Designing a miniprotein against bacterial ribonuclease P protein

The protein component of bacterial ribonuclease P poses a mixed chemical problem: the site is crowded with positively charged lysines and arginines, with hydrophobic side chains among them. A binder has to accommodate both.

The target sequence: MAEQEHRLVTGIFLLSDNAYTKADRLRKRSEFVQVSQQGRKVQNRYFIACYCPGQNSASRIGITVTKRVGKAVTRNRIKRIVREHFRLNRKCTQPYLDINVIAKKEAVDLTSEEMFHSLNGLFEKIKRACCH

The starting binder, 86 residues long: QPPFDLSGFSAEERRALLELDESDENANDVSDEEIARRYGPILLRYYEMFLEQEAARGNNVSEWNMDSFLAYLFMMLEADEARRRQ

Co-folded model of the target and the binder:
């Protein structure tokens, strides 16, 4: 009994720490549109982030990679890497935010490491803007 | 009811812009040049409106250019198209 409870708790804990879940997503199109239109915006060479204060106890992310950026395989790769970055770094976000990340065409040629570096810079800009 | 609405684009113009966004073969600079040639005056007007609205919200506008605005615009166009299909 104790060993199965340990495995269950460990499994749930790992999922809540590492998994990208429905709770991490901007689920409604209206929320997505509102963040993108009325939210504050920062950008770097590769990404735009639109963000506003979240009403939940955790940050949520929307990810936009339009067809102008590239083929479906490329777009899905970018989405996966952005999701991975969010999953690994969501505990570092001070105020809880609703965020839409928009990939620019220049992101296509980035390696996973370069993309993580760019996303780190993007989220640091958000943090600095929020600390004012 | 977005502060940047699409009423300045006809249904045909919106469809044409979305079709350019849907090209899998050439999401490159050639497509942007054709967009600028065909729709330049209306895109410039909307870009200037966007910058004014962002500045009025207190947002930094110094890093925007036409390319980054097009990325934002196509995101908004895709979101609007998905909403209309519901």
């Amino acid at each position: 009994m104790a060993e199965q409870e340990h495995r269950l708790v460990t499994g749930i804990f790992l999922l809540s720490d590492n998994a990208y879940t429905k709770a991490d997503r901007l689920r409604k199109r209206s929320e997505f549109v509102q963040v993108s239109q009325q939210g504050r915006k920062v950008q770097n060479r590769y990404f735009i982030a639109c963000y506003c204060p979240g009403q939940n106890s955790a940050s949520r992310i929307g990810i936009t990679v339009t067809k102008r950026v590239g083929k479906a395989v490329t777009r899905n790769r970018i989405k996966r890497i952005v999701r991975e970055h969010f999953r690994l770094n969501r505990k570092c976000t001070q105020p809880y935010l609703d965020i839409n990340v928009i990939a620019k065409k220049e992101a296509v040629d980035l390696t996973s490491e370069e993309m993580f570096h760019s996303l780190n810079g993007l989220f640091e800009k958000i943090k600095r803007a929020c600390c004012h | 009811q977005p502060p940047f609405d699409l009423s300045g684009f006809s249904a045909e113009e919106r469809r044409a812009l979305l079709e350019l966004d849907e090209s899998d073969e050439n999401a490159n600079d050639v497509s942007d040049e054709e967009i600028a040639r065909r729709y330049g005056p209306i895109l410039l007007r909307y870009y200037e409106m966007f910058l004014e609205q962002e500045a009025a919200r207190g947002n930094n506008v110094s890093e925007w250019n036409m390319d980054s605005f097009l990325a934002y615009l196509f995101m908004m166009l895709e979101a609007d198209e998905a909403r209309r299909r519901q």

All structures and binding effects here are computed, not measured. Each design mutates the current lead, initially the starting binder, and is compared with it.

Problem: Is R57K/W64R predicted to bind more weakly or more strongly than the current lead?

Solution: Much more weakly, the prediction says. In the lead, binder Arg57 sits near the like charge of target Lys41, and the loop residue Trp64 rests against target Lys41 and Ile48. The variant has no reliable placement, perhaps because it trades a broad ring for more positive charge.

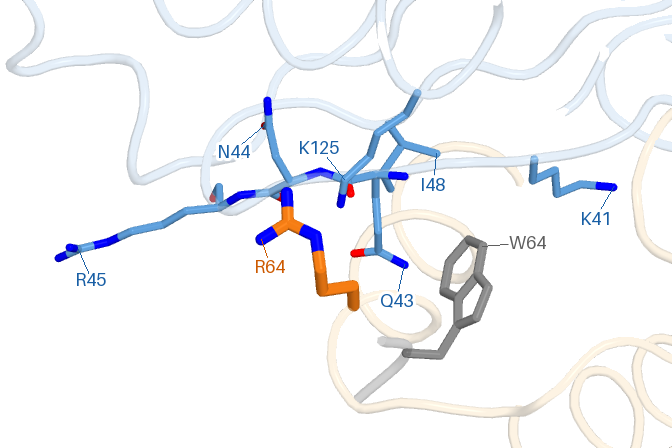
W64R overlaid on the lead's pose near target Lys41 and Ile48, with the old side chain gray, the new one orange and target residues blue. Throughout, dashed lines are the polar contacts of just the one model drawn; the description keeps to bonds found in a majority of the models.

Problem: Does F4K/F50L/M75L improve computed binding?

Solution: No, predicted binding is far worse. Binder Phe4 only grazes target Gln37, but Phe50 in helix 2 leans on target Lys41, and Met75 in helix 3 nestles among target Phe32, Ser36, Thr64 and Ile102. No convincing complex forms. Branched leucine may fit poorly where flexible methionine does, though any of the mutations could be responsible.

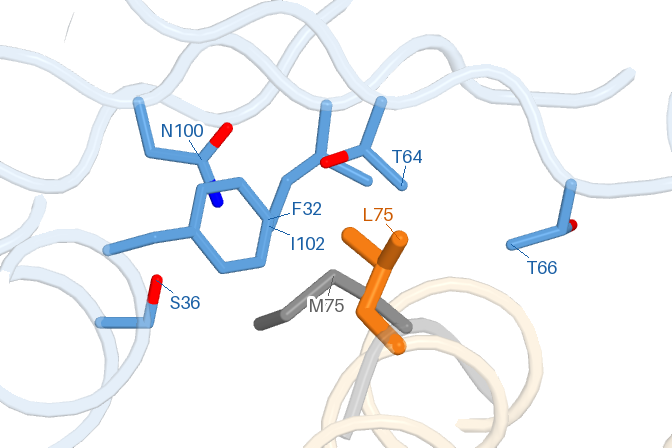
M75L overlaid on the lead's pose, near target Phe32, Thr64 and Ile102.

Problem: With E63F/D67E, is predicted binding tightened or loosened?

Solution: Greatly loosened, by the look of the model. The binder's loop residue Glu63 lies against target Gln43 and forms a salt bridge with Lys125, which phenylalanine cannot do. Binder position 67 stays acidic, and the variant finds no dependable pose.

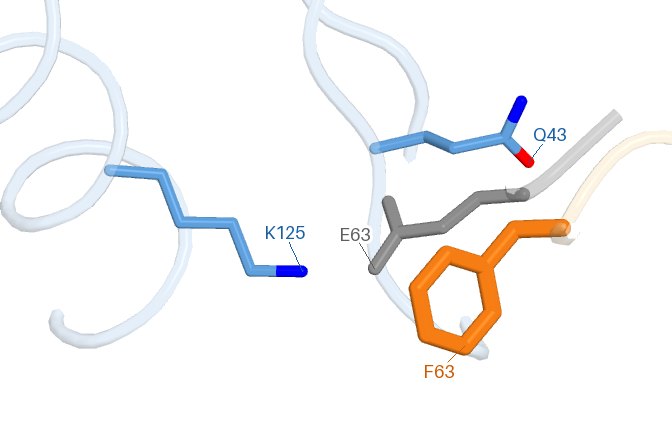
E63F beside target Gln43 and Lys125.

Problem: Is E63R/F74N expected to be a weaker or a stronger binder?

Solution: Weaker, most likely. Binder Arg63 makes no lasting contact in place of the bridge to target Lys125. The binder also shifts pose: Phe74 in helix 3 lies on target Thr66 and Arg68, whereas Asn74 meets Phe13 and Glu84 and hydrogen-bonds to Arg80. These new contacts apparently fail to compensate.

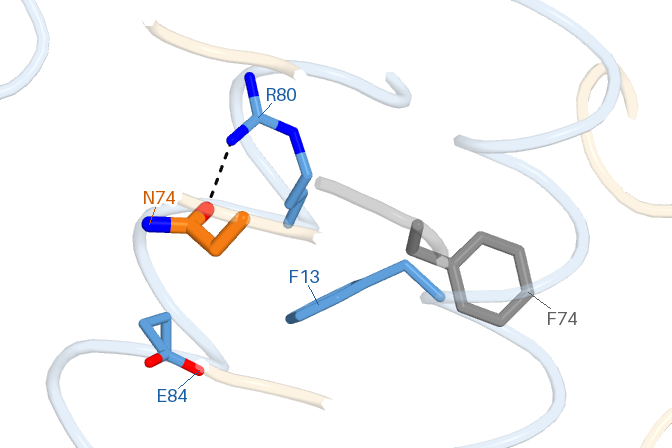
F74N near target Phe13, Arg80 and Glu84, with the old binder overlaid on the new pose.

Problem: Does N59A/W64Q improve predicted binding?

Solution: No, computed binding is much worse, with no trustworthy pose. The binder's loop residue Asn59 only brushes target Gly39, Arg40 and Lys41, so the likelier cause is losing the Trp64 ring against target Lys41 and Ile48.

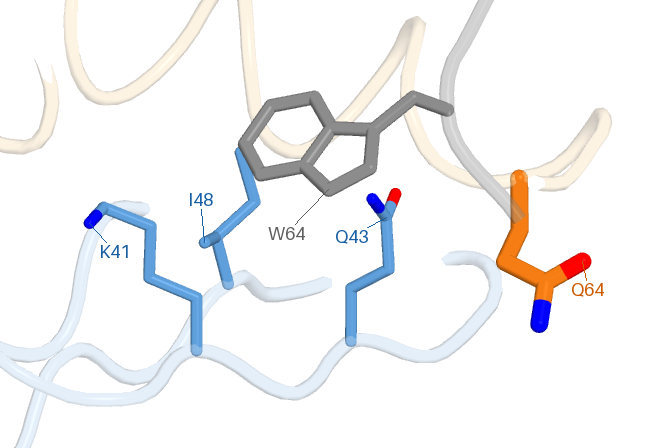
W64Q overlaid on the lead's pose, near target Lys41, Gln43 and Ile48.

Problem: Does L6V/D67E tighten or loosen modelled binding?

Solution: It tightens predicted binding, and this design becomes the current lead. Binder position 6 makes no lasting contact either way, and position 67 in helix 3 remains near the like charge of target Glu106. Elsewhere, binder Arg57 gains a hydrogen bond to the backbone of target Gln38, while Asp21 stops packing against target Lys67. The mutated residues' contacts do not explain the gain, but it points to E63F as the trouble in E63F/D67E.

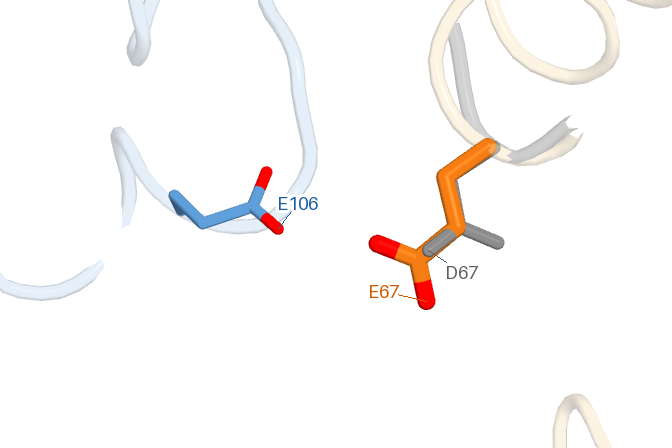
D67E beside target Glu106.

Problem: Is D21W/E63T/M75Y expected to bind more weakly or more strongly than the current lead?

Solution: Far more weakly, most likely, as no reliable complex emerges. In the lead, binder Asp21 in helix 1 hydrogen-bonds to the backbone of target Lys67 and Arg68, Glu63 pairs with target Lys125, and Met75 fits against target Ser36, Thr64 and Ile102. With all of these altered, the blame cannot be divided.

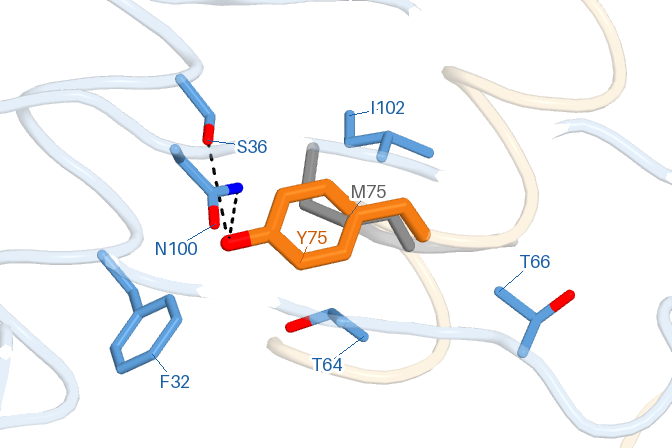
M75Y among target Phe32, Ser36, Thr64 and Ile102.

Problem: Does N26Y/M75N improve computed binding?

Solution: No, it makes predicted binding far worse. Binder position 26 has no steady contact before or after. Asn75 still meets target Thr64 and Ile102, exchanges Ser36 for Phe32, and even hydrogen-bonds to Thr64. That bond may not repay the cost of putting a polar amide into a largely hydrophobic patch.

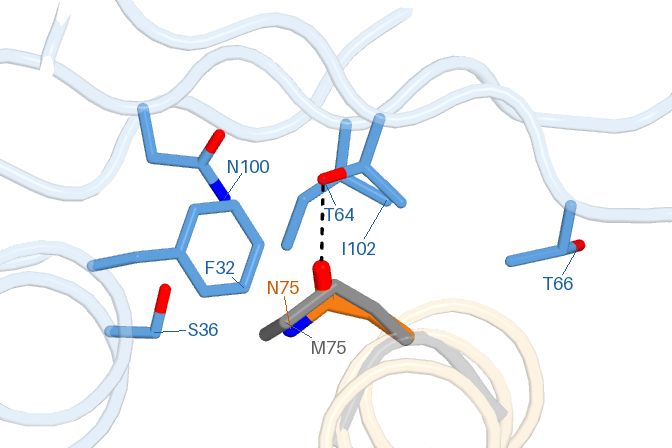
M75N among target Phe32, Thr64 and Ile102.

Problem: With E25R/G58Y, is predicted binding tightened or loosened?

Solution: Sharply loosened in the model, which finds no convincing pose. Binder Glu25 in helix 1 only skims target Lys71, and Gly58 makes no steady contact. Arginine may be repelled by this basic stretch, or the binder's loop may need glycine's flexibility.

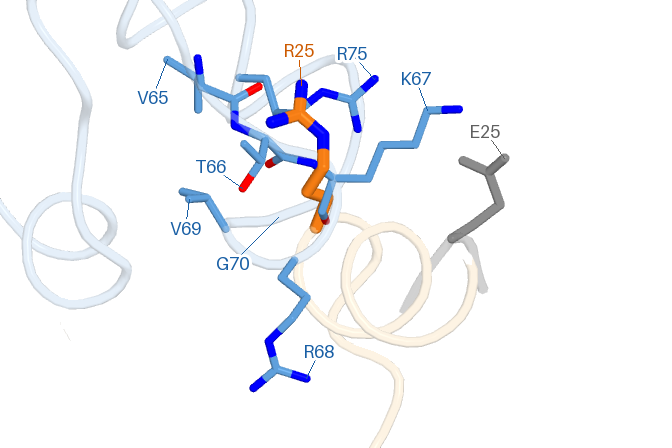
E25R overlaid on the lead's pose, near target Lys67, Arg68 and Arg75.

Problem: Is L20N/N28D/E63L expected to be a weaker or a stronger binder?

Solution: Weaker, according to the prediction. Where binder Leu20 grazes target Arg68, Asn20 touches target Lys67 and hydrogen-bonds to its backbone; position 28 stays out of contact. Binder Leu63, however, cannot bridge to target Lys125 and hardly reaches Gln43. Binder Asp21 and Arg57 also lose their hydrogen bonds to the target backbone, so the losses seem to outweigh the gain.

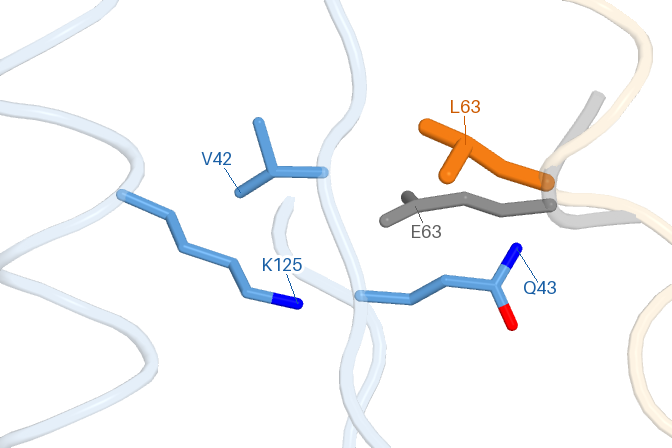
E63L beside target Gln43 and Lys125.

Problem: Does F4A/W64F improve predicted binding?

Solution: No, modelled binding is far worse, with no dependable placement. In the lead, binder Phe4 hydrogen-bonds through its backbone to target Gln37, something alanine could also do in principle. Phenylalanine at binder position 64 may be too small to cover target Lys41 and Ile48, although F4A could contribute.

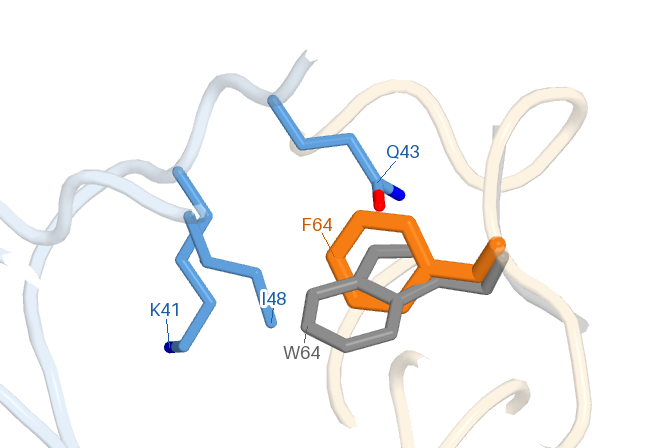
W64F near target Lys41, Gln43 and Ile48.

Problem: Does D21Y/E25G/F74L tighten or loosen computed binding?

Solution: It loosens it, by the look of the model. Binder Tyr21 rests on target Thr66 without aspartate's hydrogen bonds to the target backbone, and Gly25 still just skims target Lys71. Binder Leu74 keeps target Arg68 but loses Thr66. Binder Glu22 and Leu70 gain contacts with target Lys67 and Arg68 respectively, while Glu78 lets go of target Thr66 and Lys67. Losing the ring at 74 is one plausible cause.

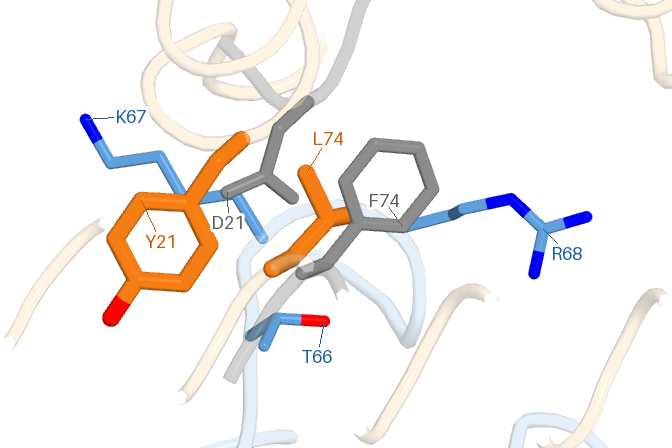
D21Y and F74L beside target Thr66, Lys67 and Arg68.

Problem: Is E22D/D32G/E54K predicted to bind more weakly or more strongly than the current lead?

Solution: Much more weakly, most likely. In the lead, binder Glu22 forms a salt bridge with target Lys67, Asp32 with target Arg68 and Lys105, and Glu54 with target Lys41. Shortening, removing and reversing these charges together leaves no credible pose, consistent with a basic surface that favors acidic partners.

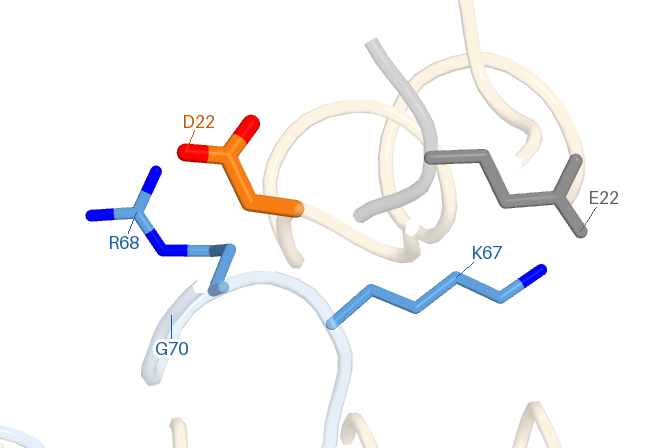
E22D overlaid on the lead's pose, near target Lys67 and Arg68.

Problem: Does F9L/E25G/E78Q improve modelled binding?

Solution: No, it is roughly neutral in the prediction, and the lead stays. Binder position 9 has no steady contact, and Gly25 only brushes target Lys67 and Lys71. Binder Gln78 in helix 3 hardly touches target Thr66 and loses glutamate's hydrogen bond to the Lys67 backbone. A new hydrogen bond from binder Asp21 to target Thr66 may offset that.

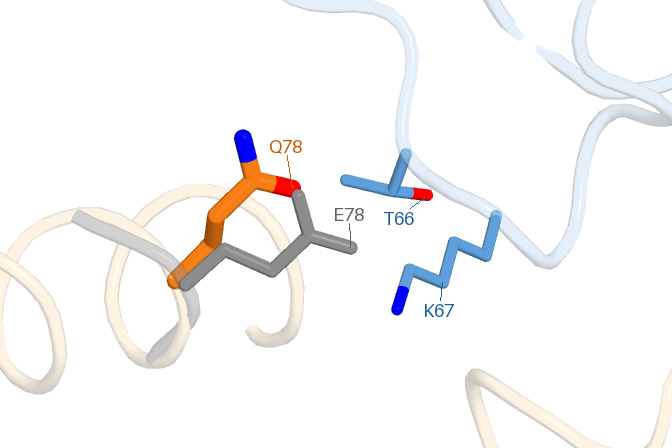
E78Q beside target Thr66 and Lys67.

Problem: With D21Y/D24Q, is predicted binding tightened or loosened?

Solution: Tightened, by the look of the model, making this the current lead. Binder Tyr21 lies across target Thr66 and Lys67, keeping a hydrogen bond to the Lys67 backbone but not to Arg68. Unlike Asp24, the longer Gln24 reaches target Arg68 and hydrogen-bonds to it. Binder Glu25 now touches target Lys67, while Phe50 and Arg57 leave target Lys41 and Glu78 stops packing on Thr66. A closer fit of helix 1 may explain the gain, but D21Y also appears in a design predicted to be weaker, so context seems to matter.

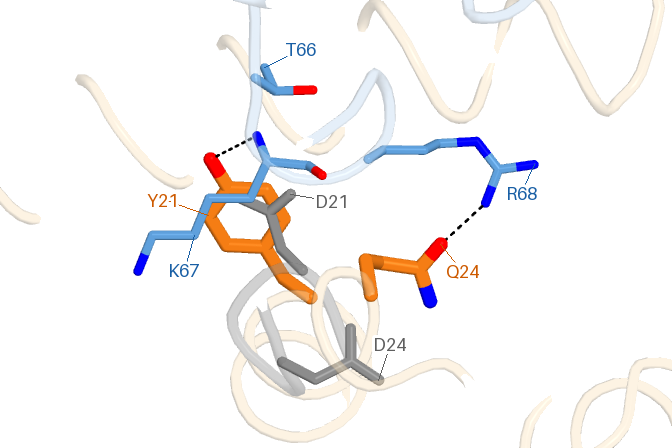
D21Y and D24Q beside target Thr66, Lys67 and Arg68.

Problem: Is E54W/E67Q expected to be a weaker or a stronger binder?

Solution: Far weaker, the computation suggests, with no reliable pose. Binder Glu54 in helix 2 pairs with target Lys41, and in this lead Glu67 pairs with target Arg68. Neither replacement is charged, so losing these salt bridges is the likely cause.

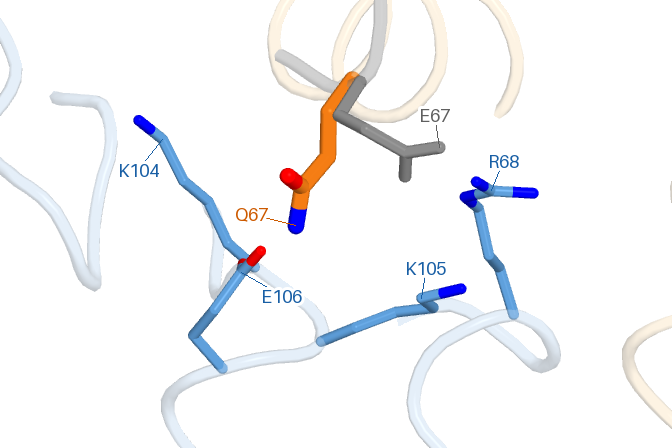
E67Q overlaid on the lead's pose, near target Arg68, Lys105 and Glu106.

Problem: Does E13D/L70M/A79L improve computed binding?

Solution: Yes, predicted binding improves, and this becomes the current lead. Binder position 13 stays out of contact, and Met70 lies against target Arg68 as leucine does. In helix 3, Ala79 touches only target Phe32, while Leu79 also reaches Val33; binder Met75 meanwhile loses target Phe32 and Ser36. Broader hydrophobic coverage may help, though A79L is not tested alone.

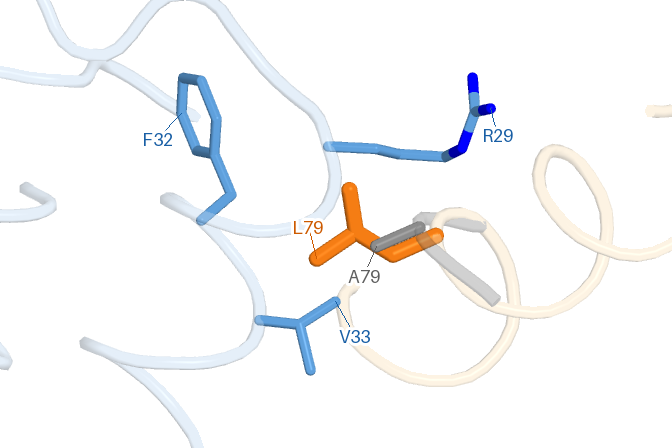
A79L beside target Arg29, Phe32 and Val33.

The best design overall carries L6V/E13D/D21Y/D24Q/D67E/L70M/A79L and is predicted to bind far better than the start.

Its sequence: QPPFDVSGFSAEDRRALLELYESQENANDVSDEEIARRYGPILLRYYEMFLEQEAARGNNVSEWNMESFMAYLFMMLELDEARRRQ

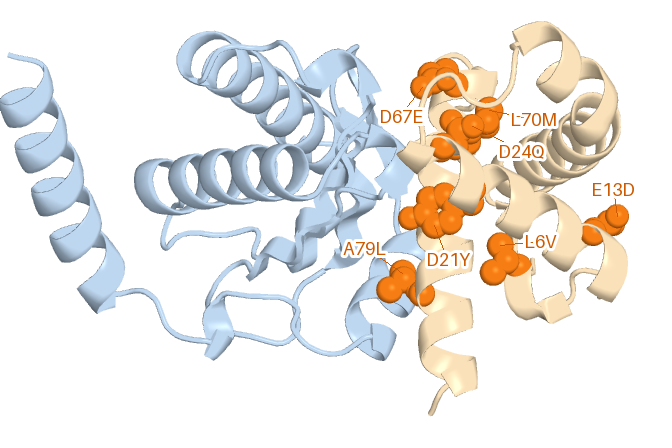
The final complex, with the target pale blue, the binder pale orange and side chains that differ from the start as orange spheres.

What does this target want? Since mutations come in groups, preferences at single positions are inferences. The predictions favor acidic binder residues facing the target's positive charges: Glu22 at Lys67, Glu54 at Lys41, Glu63 at Lys125 and Glu67 at Arg68. In the binder's helix 1, they favor Tyr21 together with Gln24, covering target Thr66 to Arg68.

They also favor substantial hydrophobic side chains on the binder: Trp64 against Lys41 and Ile48, Met70 and Phe74 against Arg68, Met75 against Thr64 and Ile102, and Leu79 against Phe32 and Val33. Binder Tyr72, never mutated, bridges target Ser36, Lys41 and Cys50.

The predictions argue against neutralizing or reversing those acidic contacts and against replacing binder Glu63, Trp64, Phe74 or Met75. Every design that does so fares worse, even with a similar side chain or a new hydrogen bond.